User: On the target mL53, a protein of the mitochondrial ribosome's large subunit from the yeast order Saccharomycetales, one phenylalanine stands out, on a strand with greasy and charged residues around it. What does a nanobody have to work with there? Here are the sequences.
Target, possibly one domain of the protein: MITKYFTSAIVRMPPAGHAAKLARVFLAQIPPRQRTDIDVQFKLLNPTETAVPEIKVKFKDGTLLDVDPLTTSTREMVETFDRHSRKLQVEDALKE
Starting nanobody: EVQLVESGGGLVQPGGSLRLSCAASGRTDGIVFMAWFRQAPGQEREFVAGIIVIFGITLYADSVRGRFTNSRDNSKNTLYLQMNSLRAEDTAVYYCAASEEAILGKNARPDAGYYWGQGTLVTVSS

Predicted structure:
Amino acid sequence: MITKYFTSAIVRMPPAGHAAKLARVFLAQIPPRQRTDIDVQFKLLNPTETAVPEIKVKFKDGTLLDVDPLTTSTREMVETFDRHSRKLQVEDALKE
Amino acid sequence: EVQLVESGGGLVQPGGSLRLSCAASGRTDGIVFMAWFRQAPGQEREFVAGIIVIFGITLYADSVRGRFTNSRDNSKNTLYLQMNSLRAEDTAVYYCAASEEAILGKNARPDAGYYWGQGTLVTVSS
């Protein structure tokens, strides 16, 4: 997962299940050197809460993208964020 | 309600090591993030190191990366900070913090729903 162009993220997840596993993978794929550079808002949802799990990323260009943690596979999540990161990477390479 | 008690502070020479402990008690089941902050005289509290409790994912301020190690006891009630290669600028009161909801990263703020210990003094001096 290309995280160089992330500025912030929102991660809200239940304590277990697919959404929790996806959130763990998302957080673990941020390189250790970058974990303090990205402002991650993290919340563990109470099992009795009706709040919706969420993984949302804000990019350096101000773009907001999210995935549905209940239904999105790891591959789909990585592809969704990498598509925009690659766009920014190309734009960055065209600048002096 | 969560209560945090720090220990392990003291006087140490530059280049030396200390291990800080933070014992957590009370209703700890909602805690998602634990961290160490420090405050030097006349300065604001600054983030030192943190851990996302359920995943064991660690965060470090750049000033301590490679010298300090954050870890938890298997009992889940005690947070440790192993401090190596200590420098004079590491002198501060060290605070343990715990949160049910955290903003992670270099802009992590102490007052976003955090529980706090009373602090333990670390002095690095020859």

Reply: That phenylalanine is the target's Phe42. Its strand, from Asp39 to Leu44, offers backbone for hydrogen bonds, while Leu27, Ala28 and Arg35 lie on nearby helices. In the starting model, the binder's CDR1 residue Val32 and CDR2 residue Ile52 pack on Phe42. Phe55 and Ile57, also in CDR2, cover the helices, and CDR3 runs along the strand. Structures and binding effects alike are computed here; nothing has been measured.

User: Start in CDR3, with p.Ile103Val/p.Leu104Pro, plus p.Ile52Leu in CDR2. How does that mutant stack up against the starting design on binding?

Reply: Far behind it, by prediction, so the starting design remains the incumbent. There, Leu104 packs on the target's Val40 and pairs with it backbone to backbone, Ile52 packs on Phe42, and Ile103 makes only light contact. The mutant has no reliably modelled pose. Proline lacks a backbone NH, which may cost the pairing, but the three substitutions can't be separated.

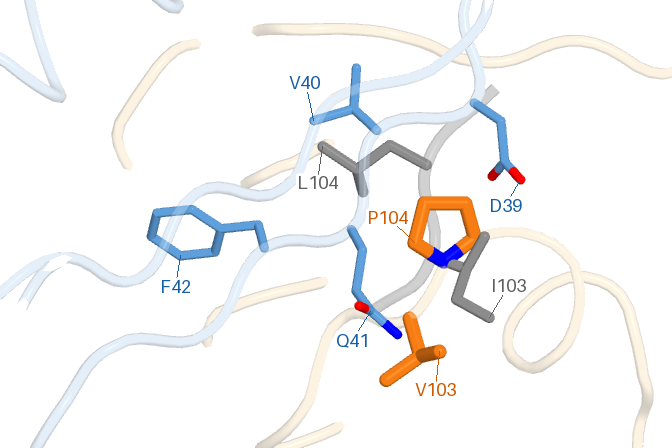
Close-up of p.Leu104Pro and p.Ile103Val, old side chains gray and new ones orange, with target residues Asp39, Val40, Gln41 and Phe42 in blue. In every panel, a dashed line is a polar contact in that particular model; the text counts only contacts that most of the models share.

User: Where does p.Ile103Met/p.Gly105Val/p.Lys106Leu, all in CDR3, land relative to the incumbent?

Reply: Well below it in predicted binding, and the incumbent stays. Lys106 had a backbone-to-backbone hydrogen bond with the target's Thr36, while Ile103 and Gly105 only grazed the surface. The model of the mutant is too uncertain to show which contacts survive. Added bulk at the glycine may be one problem, though the blame could lie with any of the three.

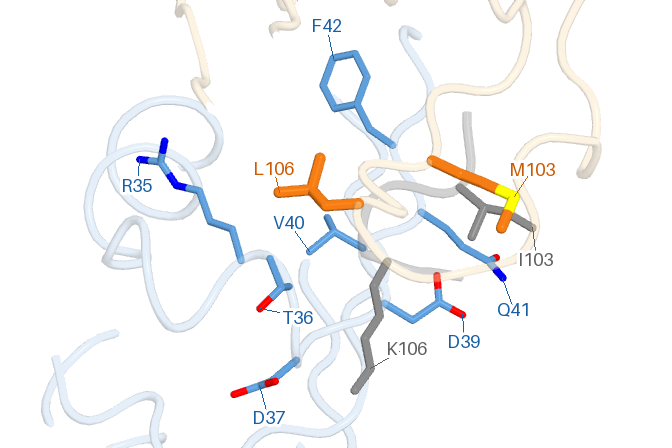
Close-up of p.Ile103Met and p.Lys106Leu with target residues Arg35, Thr36, Asp37, Asp39, Val40, Gln41 and Phe42.

User: Would p.Leu104Tyr, alone in CDR3, hurt the binder's grip on the target?

Reply: No, it is predicted to improve it by a large margin, and Tyr104 is carried forward in the new incumbent. The tyrosine keeps both the packing on Val40 and the backbone pairing. Elsewhere, Ile54 now packs on Phe42, Glu101 on Gln41, and Lys106's backbone bonds to Asp39. The larger aromatic ring probably suits this spot better than leucine, and here the substitution stands alone.

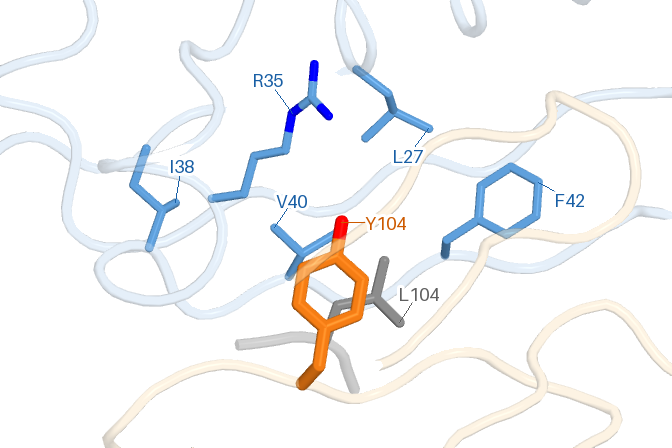
Close-up of p.Leu104Tyr with target residues Leu27, Arg35, Ile38, Val40 and Phe42.

User: How does p.Phe55Glu/p.Tyr104Ile/p.Asn107Lys, one change in CDR2 and two in CDR3, stack up against the incumbent?

Reply: Far behind it, as modelled; nothing is carried forward. Phe55 had packed on the target's Met13, Arg24, Leu27 and Phe42, and Asn107's backbone had bonded to Asp39. None of this can be traced in the mutant, whose pose is unreliable. A charged glutamate is likely a poor replacement among greasy neighbours, but its share of the loss is unknown.

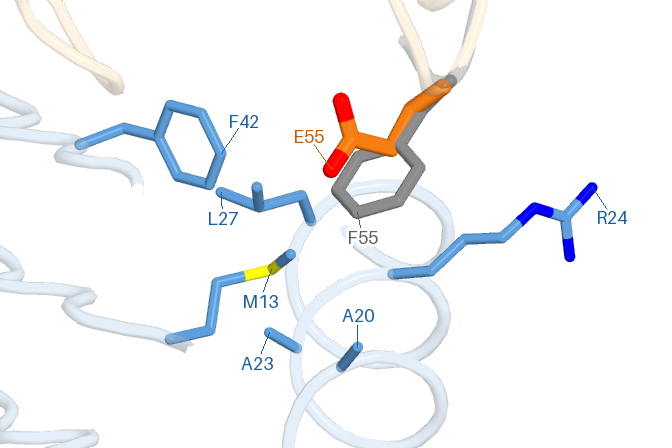
Close-up of p.Phe55Glu, the variant laid onto the earlier design's pose, with target residues Met13, Ala20, Ala23, Arg24, Leu27 and Phe42.

User: Where does p.Leu59Phe/p.Tyr104Ala/p.Asn107Phe land relative to the incumbent? The first is in CDR2, the others in CDR3.

Reply: Far below it on predicted binding, so the incumbent holds. Phe59 still packs on Arg35, as Leu59 did. Ala104 and Phe107, however, keep no lasting contact, and packing by Ile54 on Phe42 and by Ile57 on Arg35 also disappears. Alanine is probably too small to replace the tyrosine's packing, though the loss belongs to the whole set.

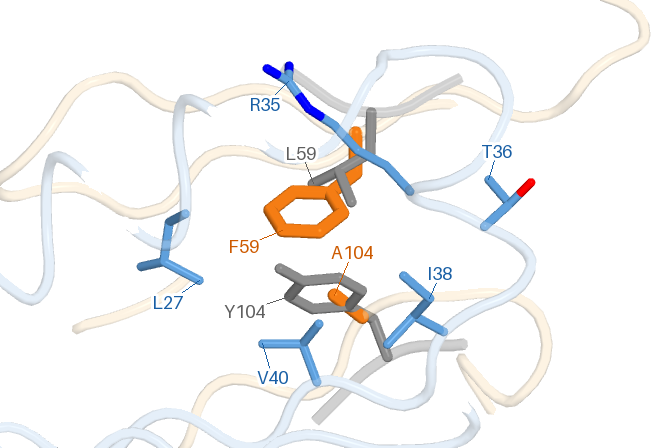
Close-up of p.Tyr104Ala and p.Leu59Phe with target residues Leu27, Arg35, Thr36, Ile38 and Val40.

User: Would p.Phe55Tyr/p.Thr58Glu/p.Tyr104Gly, two in CDR2 and one in CDR3, weaken the grip?

Reply: Yes, the prediction is much weaker binding, and the incumbent is kept. Before the change, Phe55 filled its greasy contact area, Thr58's backbone bonded to Arg35, and Tyr104 packed on Val40. The new complex can't be placed with confidence. Glycine has no side chain to pack with, a plausible part of the problem, but the trio doesn't isolate it.

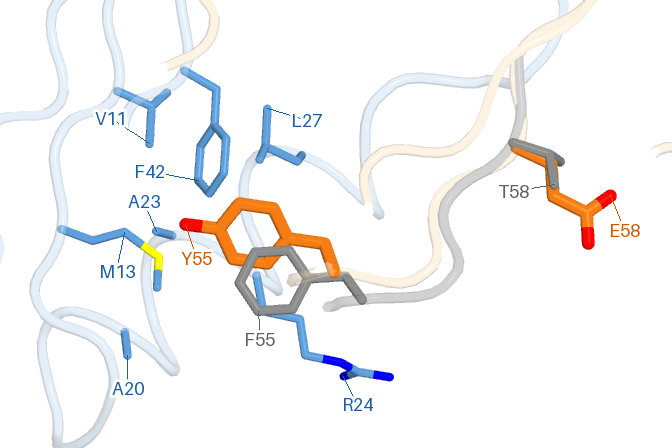
Close-up of p.Phe55Tyr and p.Thr58Glu, the variant laid onto the earlier design's pose, with target residues Val11, Met13, Ala20, Ala23, Arg24, Leu27 and Phe42.

User: How does p.Phe55Trp/p.Glu101Lys/p.Tyr104Asp stack up? That is CDR2 once and CDR3 twice.

Reply: Far behind the incumbent, which stays, according to the model. Glu101 had bonded to the target's Gln41 and packed on Gln41 and Lys43, alongside the Phe55 and Tyr104 contacts. The mutant yields no dependable pose. Lysine would bring a positive charge towards Lys43, and aspartate gives up an aromatic ring; either could contribute, as could the larger tryptophan.

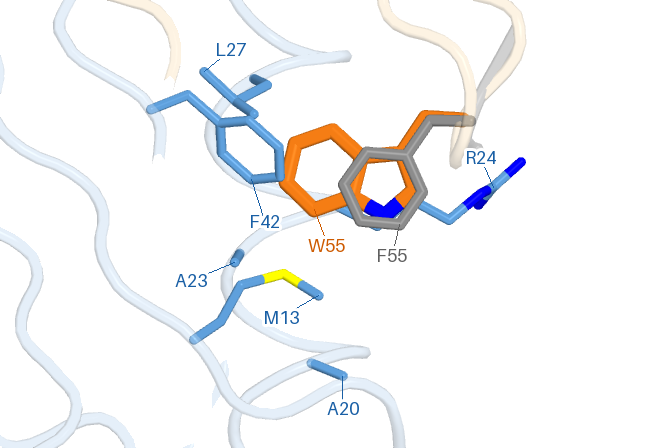
Close-up of p.Phe55Trp, the variant laid onto the earlier design's pose, with target residues Met13, Ala20, Ala23, Arg24, Leu27 and Phe42.

User: Staying within CDR2, where does p.Ile52Ser/p.Phe55Leu/p.Ile57Val land?

Reply: Far below the incumbent in the prediction, so none of it is kept. Ile52 had packed on Phe42, Phe55 across Met13, Arg24, Leu27 and Phe42, and Ile57 on Leu27, Ala28 and Arg35. The model no longer docks the binder convincingly. All three substitutions shrink the side chain, which likely thins the greasy packing, but no single one can be blamed.

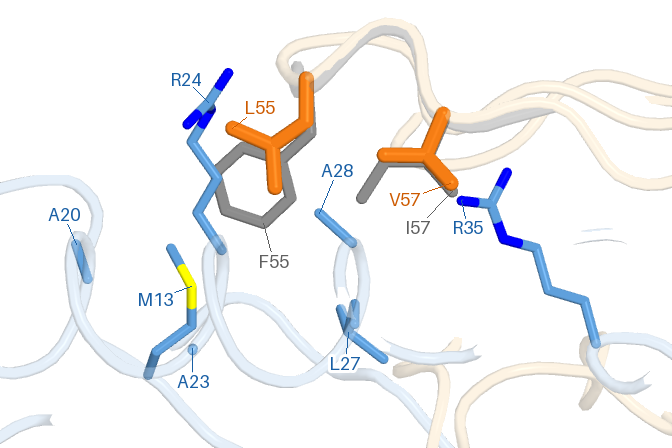
Close-up of p.Phe55Leu and p.Ile57Val, the variant laid onto the earlier design's pose, with target residues Met13, Ala20, Ala23, Arg24, Leu27, Ala28 and Arg35.

User: Would p.Ile57Met/p.Glu101Val/p.Lys106His, spread over CDR2 and CDR3, hurt the grip?

Reply: No, predicted binding holds about steady, and the incumbent stays. Met57 still packs on Leu27 and Arg35 but loses Ala28. Val101 gives up the hydrogen bond to Gln41 yet still packs on Gln41 and Lys43. His106 keeps its backbone bonds to Thr36 and Asp39, adds a side-chain bond to Thr36's backbone, and loses packing on Asp37. Gains and losses may simply offset.

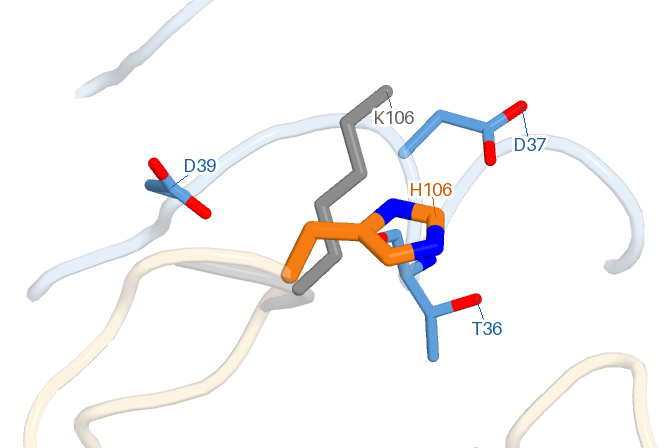
Close-up of p.Lys106His with target residues Thr36, Asp37 and Asp39.

User: How does p.Asn107Ser, a lone CDR3 substitution, stack up against the incumbent?

Reply: Roughly level, by prediction, so the incumbent is unchanged. Ser107 keeps the backbone hydrogen bond to the target's Asp39 and adds one from its side chain. Meanwhile, the neighbouring Ala108 loses its own backbone bond to Asp39. That trade may explain why little changes.

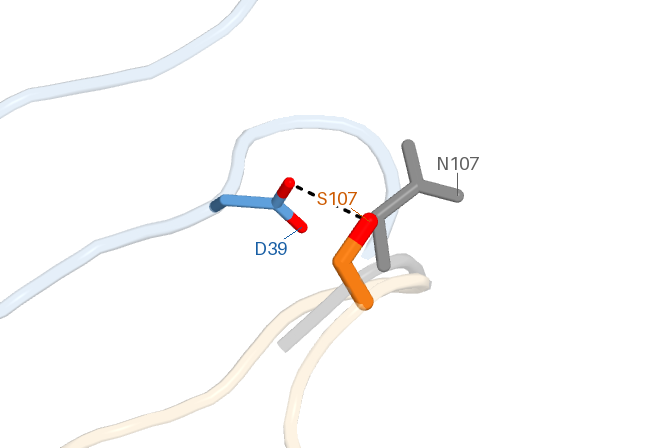
Close-up of p.Asn107Ser with target residue Asp39.

User: Where does p.Ser99Gly/p.Glu101Arg/p.Asn107Ser, all in CDR3, land?

Reply: Above the incumbent in predicted binding, by a plain margin, and all three substitutions are carried forward. Residue 99 touches nothing steadily before or after. Arg101 packs on Lys43 but loses the Gln41 contacts, while Ile103 now packs on Gln41. Ser107 keeps its backbone bond to Asp39, and Ala108 loses one. These contacts don't account for the gain, especially with arginine and Lys43 both positive.

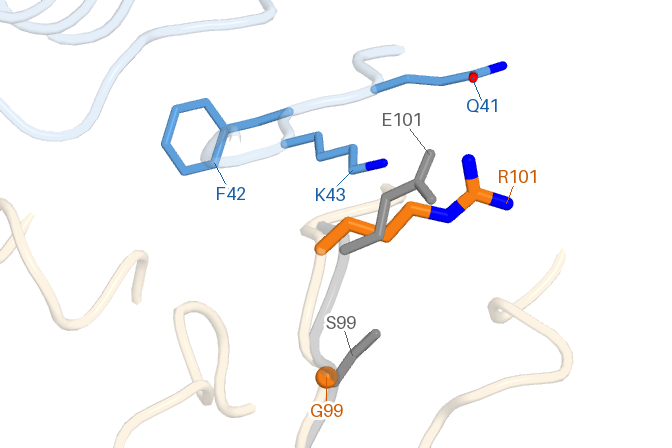
Close-up of p.Glu101Arg and p.Ser99Gly with target residues Gln41, Phe42 and Lys43.

User: Would p.Ala102Leu, by itself in CDR3, hurt the grip?

Reply: Yes, much weaker binding is predicted, and the incumbent remains. Ala102 packs on Phe42 and pairs with it backbone to backbone. With leucine, the model finds no trustworthy pose. The extra bulk probably doesn't fit so close to the strand, and no other substitution shares the blame.

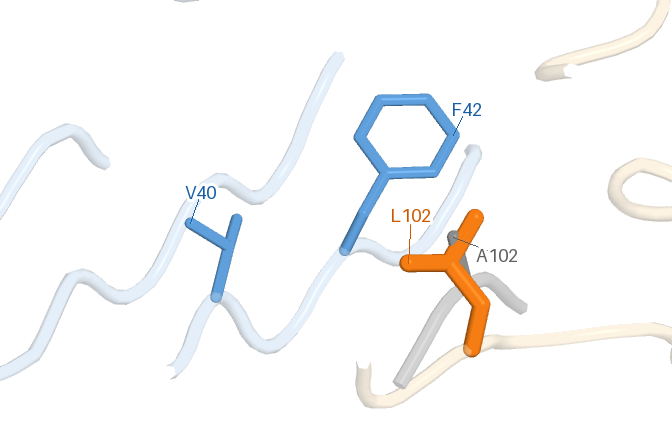
Close-up of p.Ala102Leu with target residues Val40 and Phe42.

User: How does p.Ile57Leu/p.Ile103Val/p.Ser107Thr, one in CDR2 and two in CDR3, stack up?

Reply: Ahead of the incumbent, by a plain predicted margin, so all three go forward. Leu57 packs on Leu27, Ala28 and Arg35, just as isoleucine did. Val103 has only light contact. Thr107 keeps the backbone bond to Asp39 and adds a side-chain one. Arg101 now bonds to Gln41, and Ala108's backbone to Asp39. The added polar contacts may help, but the gain belongs to the set.

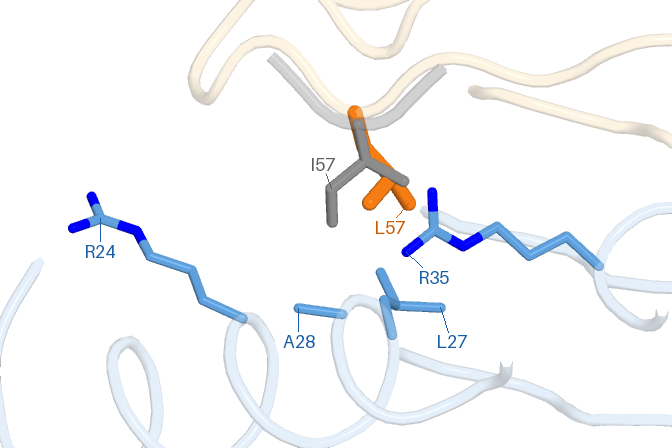
Close-up of p.Ile57Leu with target residues Arg24, Leu27, Ala28 and Arg35.

User: Where does p.Gly105Lys, a single CDR3 substitution, land?

Reply: Far below the incumbent, the model predicts, and glycine is retained. Gly105 only brushes Thr36, Ile38 and Asp39, yet replacing it leaves no confident placement. A long side chain is probably too large for this close passage, despite the chance of attraction between lysine and Asp39.

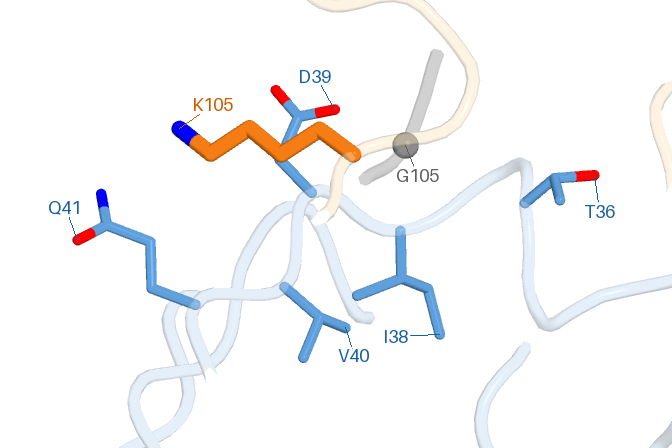
Close-up of p.Gly105Lys, the variant laid onto the earlier design's pose, with target residues Thr36, Ile38, Asp39, Val40 and Gln41.

User: Would p.Val103Ile/p.Tyr104Leu/p.Thr107Ser, which restores two starting residues in CDR3, hurt the grip?

Reply: Yes, binding is predicted to be far weaker, so the incumbent stays. Tyr104 had packed on and paired with Val40, and Thr107 had bonded to Asp39 through both backbone and side chain. The mutant's pose is unreliable. Losing the aromatic ring is a likely contributor, but the other two changes are mixed in.

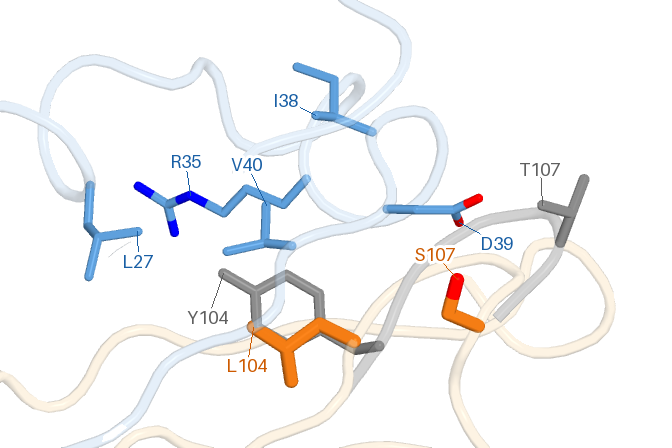
Close-up of p.Tyr104Leu and p.Thr107Ser with target residues Leu27, Arg35, Ile38, Asp39 and Val40.

User: How does p.Val32Tyr/p.Ala102Val/p.Thr107Lys stack up, with one change in CDR1 and two in CDR3?

Reply: Far behind the incumbent in predicted binding; nothing is kept. Val32 had packed on Phe42 and Leu44, Ala102 had paired with Phe42, and Thr107 had held Asp39. No credible pose emerges for the mutant. All three side chains grow, so crowding is a reasonable suspicion, but its source can't be singled out.

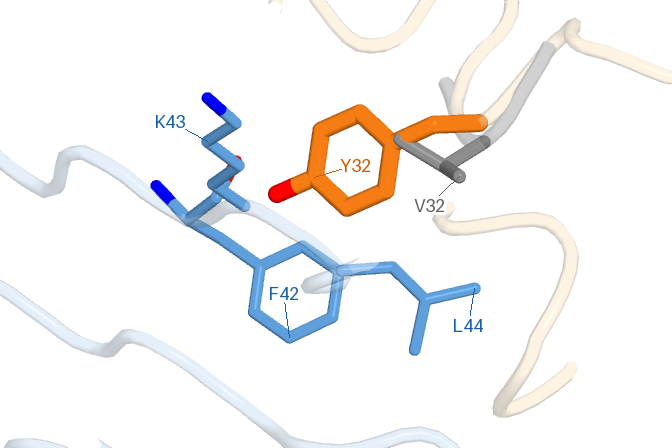
Close-up of p.Val32Tyr, the variant laid onto the earlier design's pose, with target residues Phe42, Lys43 and Leu44.

User: Where does p.Arg101Glu/p.Thr107Ser/p.Ala108Tyr, all in CDR3, land?

Reply: Below the incumbent, by a plain predicted margin, so it isn't adopted. Glu101 forms a salt bridge with Lys43 but loses the bond to Gln41. Ser107 keeps both bonds to Asp39, while Tyr108 loses Ala108's backbone bond and has only slight contact. Lys106 even gains a salt bridge with Asp37. The contacts don't clearly explain the drop.

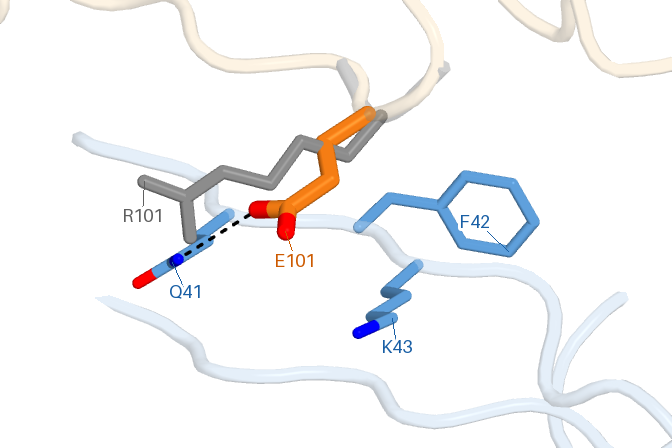
Close-up of p.Arg101Glu with target residues Gln41, Phe42 and Lys43.

User: So which design finishes as the best, and what does this target want from a binder?

Reply: The best is the p.Ile57Leu/p.Ile103Val/p.Ser107Thr mutant, which also carries Gly99, Arg101 and Tyr104. Its predicted binding is far stronger than the starting design's, though whether it really binds is unknown.
Final nanobody: EVQLVESGGGLVQPGGSLRLSCAASGRTDGIVFMAWFRQAPGQEREFVAGIIVIFGLTLYADSVRGRFTNSRDNSKNTLYLQMNSLRAEDTAVYYCAAGERAVYGKTARPDAGYYWGQGTLVTVSS

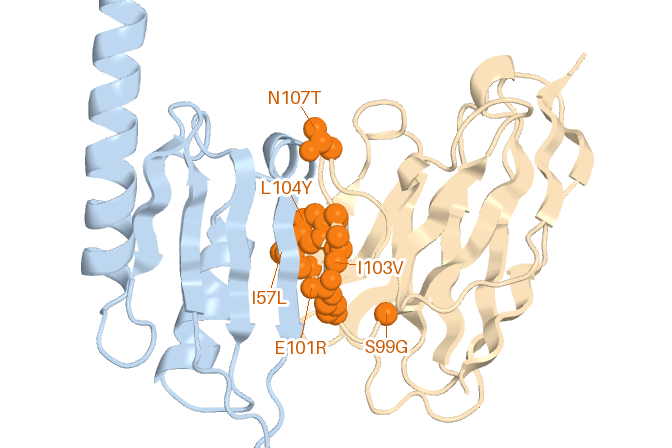
The whole final complex, target pale blue and binder pale orange, with side chains that differ from the start as orange spheres.

The predictions favor an aromatic tyrosine at 104, against Val40. Its gain over leucine was isolated; isoleucine, alanine, glycine and aspartate appeared only in losing sets. They also favor keeping Ala102 and Gly105 small, since leucine at 102 and lysine at 105 each failed alone.

In CDR2, keep the greasy surface: Ile52, Ile54 and Phe55 around Phe42, with Leu57 and Leu59 towards Arg35. Every replacement of Phe55 fell in a losing set, so phenylalanine is the cautious choice. Leucine at 57 came with a gain, and methionine with a level result. Val32 in CDR1 also suits Phe42 and Leu44.

At 107, a small polar residue suits Asp39: serine alone held level, and threonine belongs to the best design, while lysine and phenylalanine appeared only in losing sets. Arg101 is favored but poorly explained, and a salt bridge to Lys43 didn't rescue glutamate's set. Above all, avoid bulk where CDR3 runs close to the strand, and don't trade away the packing around Phe42.